The target is a nuclease from Alcaligenaceae, possibly a single domain of it: MQEVFSHSSRRLGWAAALCLIAPAGGAPEQGYILRGQVAYVMDGDSLILRSGSVHRRIRLLGIDAPERAHGTQRPGQPYAEAARRQLVRLVAGKTLAAQCRRLDHYGRDLCVLVLPDGRQVNRQQVISGHAWALRTGDGLDDRRMARLQRSARQMRRGLWAEVGAIAPWKWRHDCWKARHCE

The starting design is a 72-residue minibinder: MNSIFSVEEQYERLARLRRTFNEAQEEIIAEIEELAKSLSPGDGFALYDSYLKVANQVFDALDYAQEAIDDQ

Co-folded model of the target and the binder:
């Protein structure tokens, strides 16, 4: 099945006109744009965006931030609160464009967030040492993100100033699944 | 651990629960915004912010359930 659910939240306005015209061209594989202000930051790689009258859970594409605690069964890892606060500082009081690809397994929008000055929030979290870079399958973007992470690590920015920085996926595997949380 | 529901049924029930919460969330936020009009600006914001914090905890629980089903 193709993932062609490109019709973002515009069901009534353009959908009436474009459904009569555009569906014959097939559902686009391309993503969608959400615009709005951040209502709440959950951690260093996820937030709630208010777009019009709806609240959308956003997952920042291509990065992985230190995990915050999720109840008593999933302890938080070091640097998680610092990563969240950095994201707050970056997005507070600004209207953002979220360039979204699709929903993830949890129903969150997978997006690149763009600041009014054109900077990508996703990249800034890596540049400042507040998140790890992940591969997305876009070779050019993946190489750029890897370079940004290496630079942040070499400069000992953020989480890279800590001894023994633990990747969030290792934390989820070792601590949350295997119960070895040190 | 055996479940009385198939994996497919578990995902379907979880999806219904997410939809139910999302629908309720829109109504709750609308009511909070109305109530905030009768509060000081600081108190209105604090109420709104406090609700979103709790709503995030509900999403955390739903995401945990998703992970548990994925591991079966």

The site of interest spans strands and loops of the target. The strands present Ala39, Tyr40, Met42, Ile48, Val54 and His55, which offer surface for packing, along with the basic Arg50 and Arg57. The loops supply Arg68, His70, Arg74, His105 and Tyr106, among others, and a helix adds Lys177. The binder has two helices, and at the start the model cannot place it on the target with confidence. Every structure and every verdict on binding here is computed, and none is measured.

Each step makes one swap in the working design, the highest-ranked sequence so far, and is judged against it.

## Step 1: Glu67Met

Once Glu67Met is in the sequence, affinity is predicted to be lower. The swap replaces an acid on the binder's second helix with a flexible, nonpolar side chain. Neither version has a reliable pose, so no contact explains the drop. Giving up a negative charge may be unhelpful against a site with so many arginines, but that is an inference from composition alone. The working design keeps Glu67.

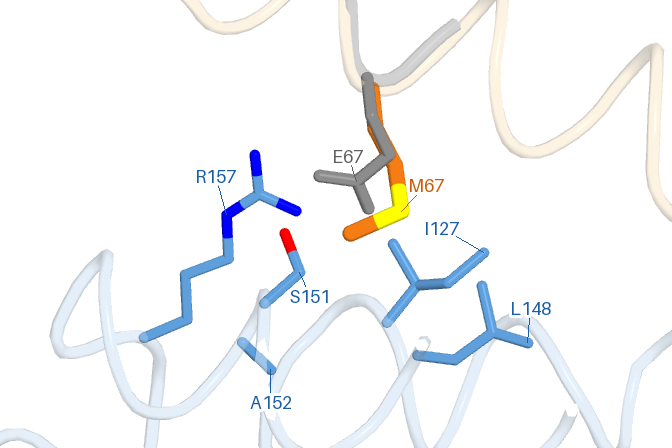
Glu67Met with the old binder laid onto the new pose, showing the old side chain in gray, the new one in orange, and target Ile127, Leu148, Ser151, Ala152 and Arg157 in blue. Throughout, dashed lines are the polar contacts of just the one model drawn; the text follows the consensus of the predictions, so the two can differ.

## Step 2: Phe59Asp

The computed annotation for Phe59Asp is affinity-reducing. An aromatic ring on the second helix gives way to a short carboxylate, which offers less nonpolar surface and generally favors a helix less. The binder's placement is uncertain both before and after, so the loss cannot be traced to any target residue. Phe59 stays.

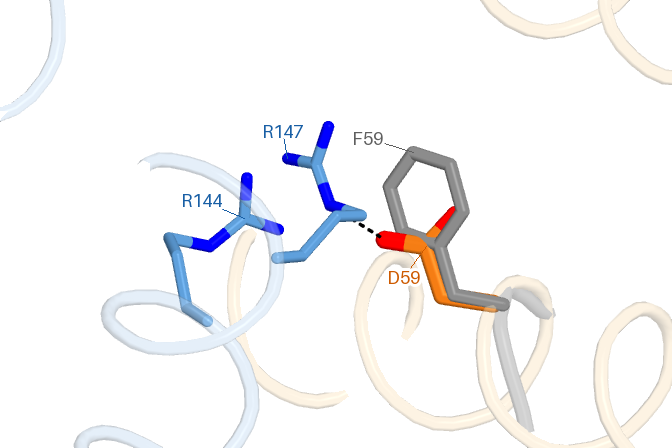
Phe59Asp with the old binder laid onto the new pose, shown with target Arg144 and Arg147.

## Step 3: Asp63Glu

Our model suggests that Asp63Glu hinders recognition of the target. This second-helix position keeps its charge and gains one methylene, so the difference presumably lies in reach or flexibility. With no trustworthy pose for either sequence, the structural cause remains open. The starting sequence is still the working design.

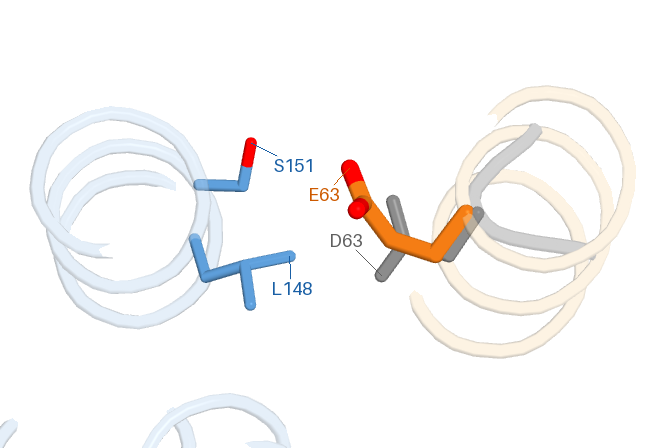
Asp63Glu with the old binder laid onto the new pose, shown with target Leu148 and Ser151.

## Step 4: Glu67Asp

Model output for Glu67Asp: greatly improved binding to the target. Where the glutamate version has no settled placement, the aspartate version adopts a defined pose. From the second helix, binder Asp67 forms a salt bridge with target Arg74, and it both hydrogen-bonds to and rests against target Tyr106.

The two acids carry the same charge, so geometry is the likely difference. The shorter side chain seems to hold its carboxylate where it can meet both loop residues, with less flexibility to give up in doing so. Glu67Asp enters the working design.

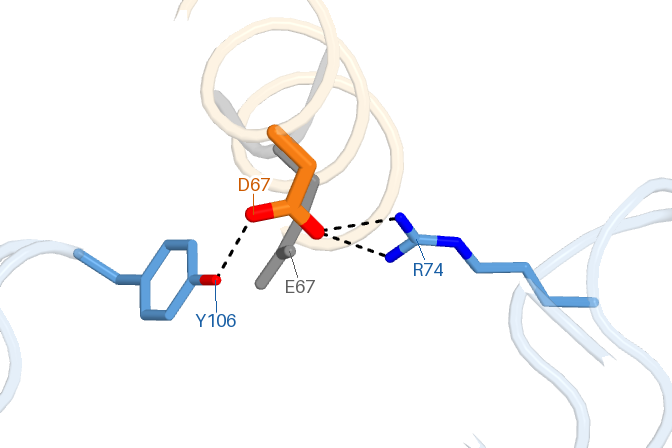
Glu67Asp, shown with target Arg74 and Tyr106.

## Step 5: Glu33Asp

Were the binder to take on Glu33Asp, the expected result would be weaker binding. Either acid at this first-helix position forms a salt bridge with target Arg50, and the changes appear elsewhere. Binder Glu26 loses its packing against target Val54 and its hydrogen bond to the backbone of target His55, while binder Gln66 loses its hydrogen bond to the backbone of target His105. Binder Tyr48 gains packing against target His55.

One reading is that the binder shifts so that the shorter acid can still reach the arginine, at a cost to other contacts. The same shortening that helps at position 67 hurts here, and Glu33 is retained.

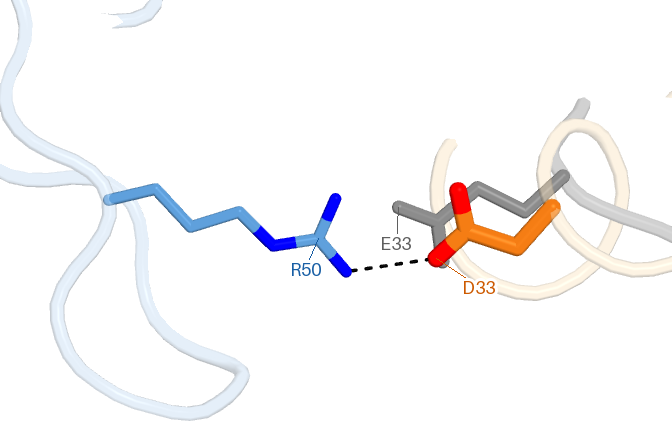
Glu33Asp, shown with target Arg50.

## Step 6: Asp67Tyr

With Asp67Tyr in the sequence, predicted affinity is far lower. The swap removes the carboxylate that pairs with target Arg74 and hydrogen-bonds to target Tyr106, and the model can no longer settle on a pose. Tyrosine can form hydrogen bonds, but it is neutral and much bulkier. Taken with methionine and glutamate, it suggests that binder position 67 needs both a negative charge and a short reach. Asp67 stays.

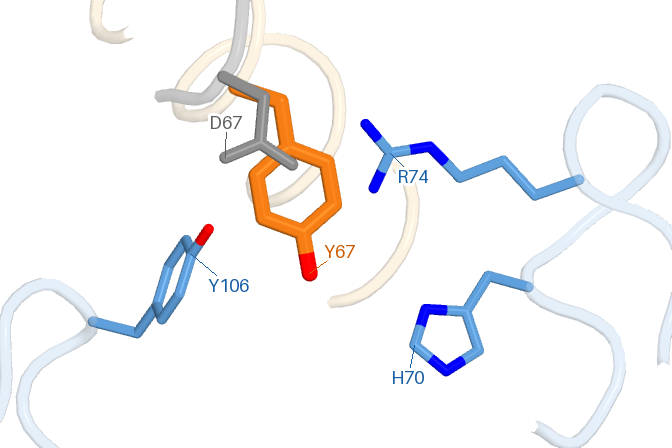
Asp67Tyr laid onto the earlier design's pose, shown with target His70, Arg74 and Tyr106.

## Step 7: Leu52Lys

Leu52Lys is annotated as strongly affinity-reducing in the prediction. Leu52, on the binder's second helix, lies against Ala39 and Tyr40 on a target strand, whereas lysine keeps only the Tyr40 contact. Nearby, binder Tyr48 loses its packing with target Ala39 and its hydrogen bond to target His55, and binder Lys53 comes off target Tyr40.

New contacts from binder Glu26 to target His55 and from binder Asn56 to target Tyr40 do not make up the difference. A branched, nonpolar side chain probably covers this patch better than a slender one whose charged tip needs water. The working design keeps Leu52.

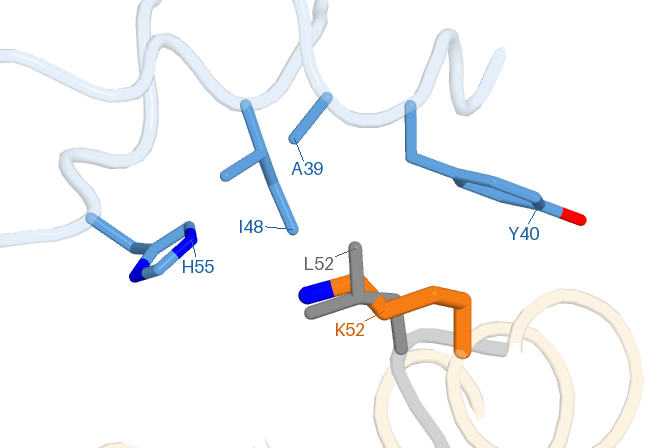
Leu52Lys, shown with target Ala39, Tyr40, Ile48 and His55.

## Step 8: Arg18Tyr

Our model suggests that Arg18Tyr severely hinders recognition of the target. Arg18, on the binder's first helix, sits close to the like charge of target Arg57, which might look like a liability. However, it also hydrogen-bonds to the backbone of target Tyr106 and packs against that residue. The tyrosine variant has no dependable pose, so whatever arginine provides appears to outweigh the repulsion. Arg18 remains.

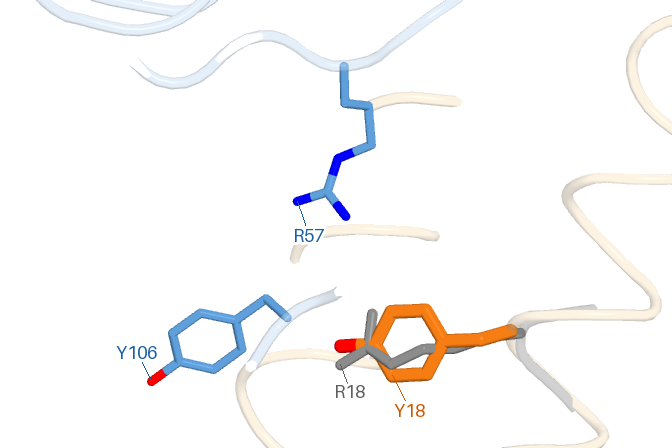
Arg18Tyr laid onto the earlier design's pose, shown with target Arg57 and Tyr106.

## Step 9: Asp63Val

Model output for Asp63Val: greatly impaired binding to the target. In the working design, binder Asp63 forms a salt bridge with target Arg57 and leans on target Tyr106, one helical turn from binder Asp67. With valine, the placement becomes uncertain. Valine cannot pair with arginine, and its branching near the backbone is less comfortable in a helix.

Glutamate also ranks below aspartate here, although in the starting background, so length may matter alongside charge. Asp63 is kept.

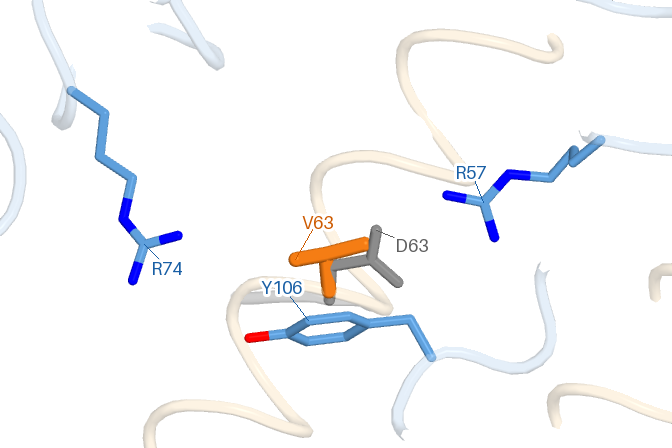
Asp63Val laid onto the earlier design's pose, shown with target Arg57, Arg74 and Tyr106.

## Step 10: Asp70His

Were the binder to take on Asp70His, the predicted result would be a large loss of binding. Asp70, near the end of the second helix, hydrogen-bonds to target His105 and sits against it. The histidine variant cannot be placed reliably. A larger, mostly neutral ring probably fails to reproduce the carboxylate's hydrogen bond, and it also takes a negative charge away from a helix facing a basic surface. Asp70 stays.

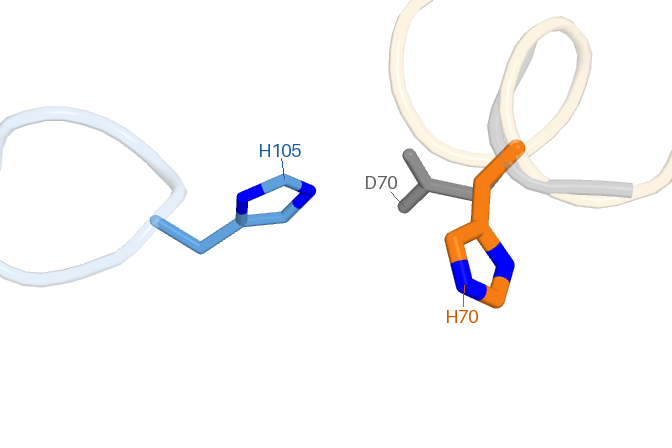
Asp70His laid onto the earlier design's pose, shown with target His105.

## Step 11: Phe59Asp

The computed annotation for Phe59Asp, now made in the design carrying Asp67, is strongly affinity-reducing. This time there is a pose to read, and in it binder Phe59 lies against target Arg57. With aspartate, confidence in the pose is lost.

An acid beside an arginine may seem a natural match, but target Arg57 already pairs with binder Asp63. The ring likely supplies a broad packing surface that a small carboxylate cannot replace. Phe59 is again retained.

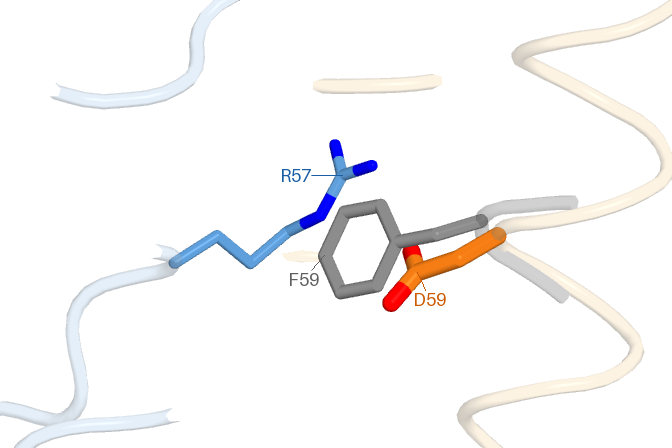
Phe59Asp laid onto the earlier design's pose, shown with target Arg57.

## Step 12: Asn56Ser

Once Asn56Ser is in the sequence, affinity is predicted to be higher. At this second-helix position, asparagine and serine both touch target Met42 and hydrogen-bond to target Arg68, so the contacts alone do not explain the gain. The smaller side chain may keep the hydrogen bond while letting the helix seat more comfortably. Asn56Ser joins Glu67Asp in the working design.

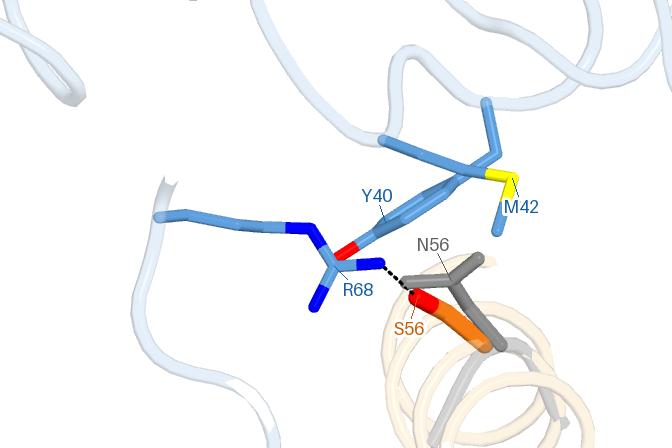
Asn56Ser with the old binder laid onto the new pose, shown with target Tyr40, Met42 and Arg68.

## Step 13: Ala24Phe

Our model suggests that Ala24Phe has little effect on recognition of the target. Neither alanine nor phenylalanine at this first-helix position makes a lasting contact with the target. The added nonpolar surface apparently finds no partner, and the working design keeps Ala24.

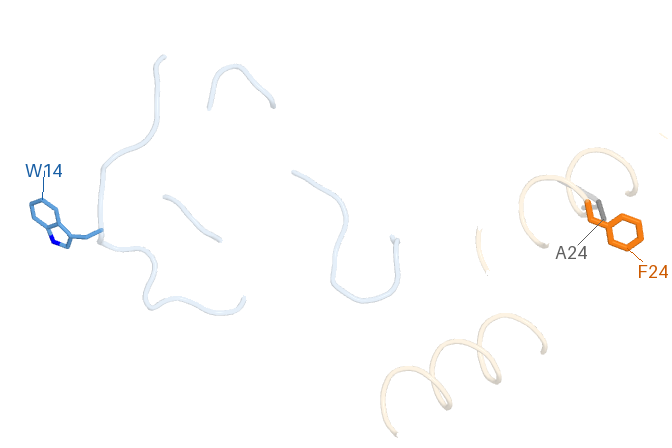
Ala24Phe, shown with target Trp14.

## Step 14: Gln25Met

Model output for Gln25Met: improved binding to the target. Gln25, on the first helix, has no consistent contact with the target, and methionine only grazes target His55. So light a touch is thin evidence for a mechanism. A nonpolar side chain may suit the edge of the strand patch, or it may steady the binder's own helix. Gln25Met is carried forward.

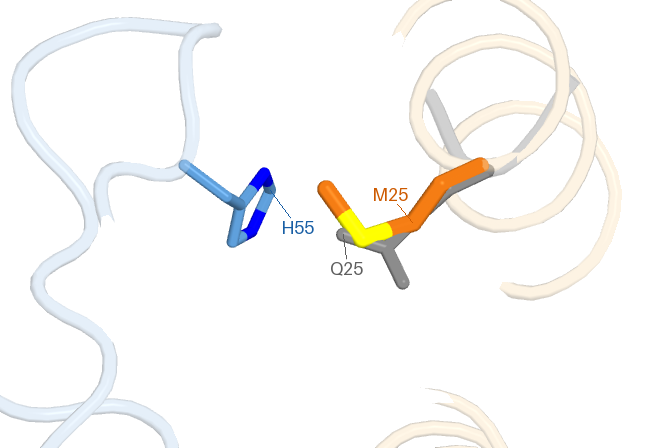
Gln25Met, shown with target His55.

## Step 15: Lys53Gln

Were the binder to take on Lys53Gln, the expected result would be essentially no change in binding. Both side chains reach from the second helix to lie against target Tyr40. That contact probably relies on the methylene groups they share, with little role for the positive charge. The working design keeps Lys53.

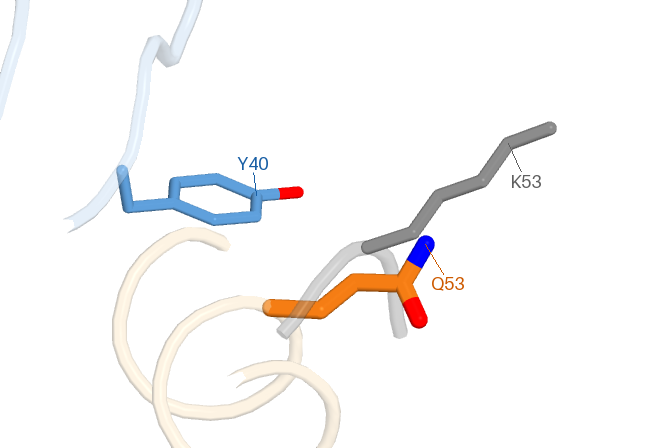
Lys53Gln, shown with target Tyr40.

## The final design

The highest-ranked variant in the series is Gln25Met + Asn56Ser + Glu67Asp: MNSIFSVEEQYERLARLRRTFNEAMEEIIAEIEELAKSLSPGDGFALYDSYLKVASQVFDALDYAQDAIDDQ

It is predicted to bind far better than the start, and its interface is modelled with confidence.

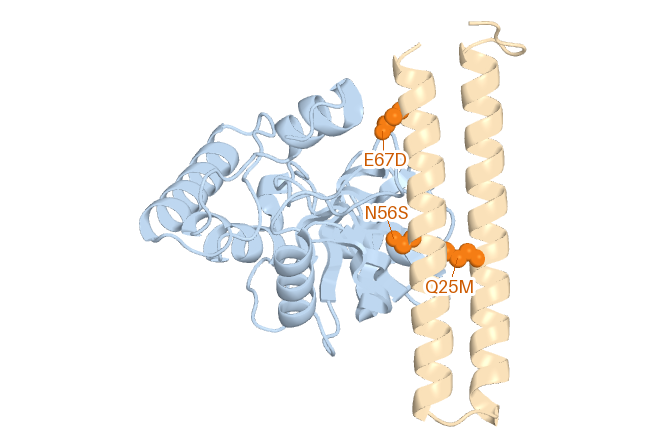
The whole final complex, with the target in pale blue, the binder in pale orange, and the side chains of Gln25Met + Asn56Ser + Glu67Asp as orange spheres.

## What this target wants from a binder

The predictions favor short acids along the binder's second helix. Asp63 pairs with target Arg57, Asp67 engages target Arg74 and Tyr106, and Asp70 hydrogen-bonds to target His105. In the final model, binder Asp60 and Asp71 extend this row through salt bridges to target Arg68 and Lys177, respectively, although no swap tests them. Acid length is best chosen position by position, since binder position 33 does better with the longer glutamate opposite target Arg50.

Against the strands, the predictions favor nonpolar packing, with binder Leu52 on target Ala39 and Tyr40 and binder Phe59 on target Arg57. Between them, a small hydrogen-bonding serine at position 56 suits target Met42 and Arg68. On the first helix, Arg18 is favored against target Tyr106, and methionine outranks glutamine at position 25 for reasons the contacts leave unclear. Binder positions 24 and 53 tolerate the swaps tried.

The changes to avoid, on these predictions, are replacing the aspartates at 63, 67 or 70 with neutral side chains, lengthening the acids at 63 or 67, and putting a charge in place of Leu52 or Phe59. Charge matching alone is a poor guide near target Arg57: swapping out the binder's neighboring arginine for tyrosine and swapping its phenylalanine for an acid both sharply weaken predicted binding.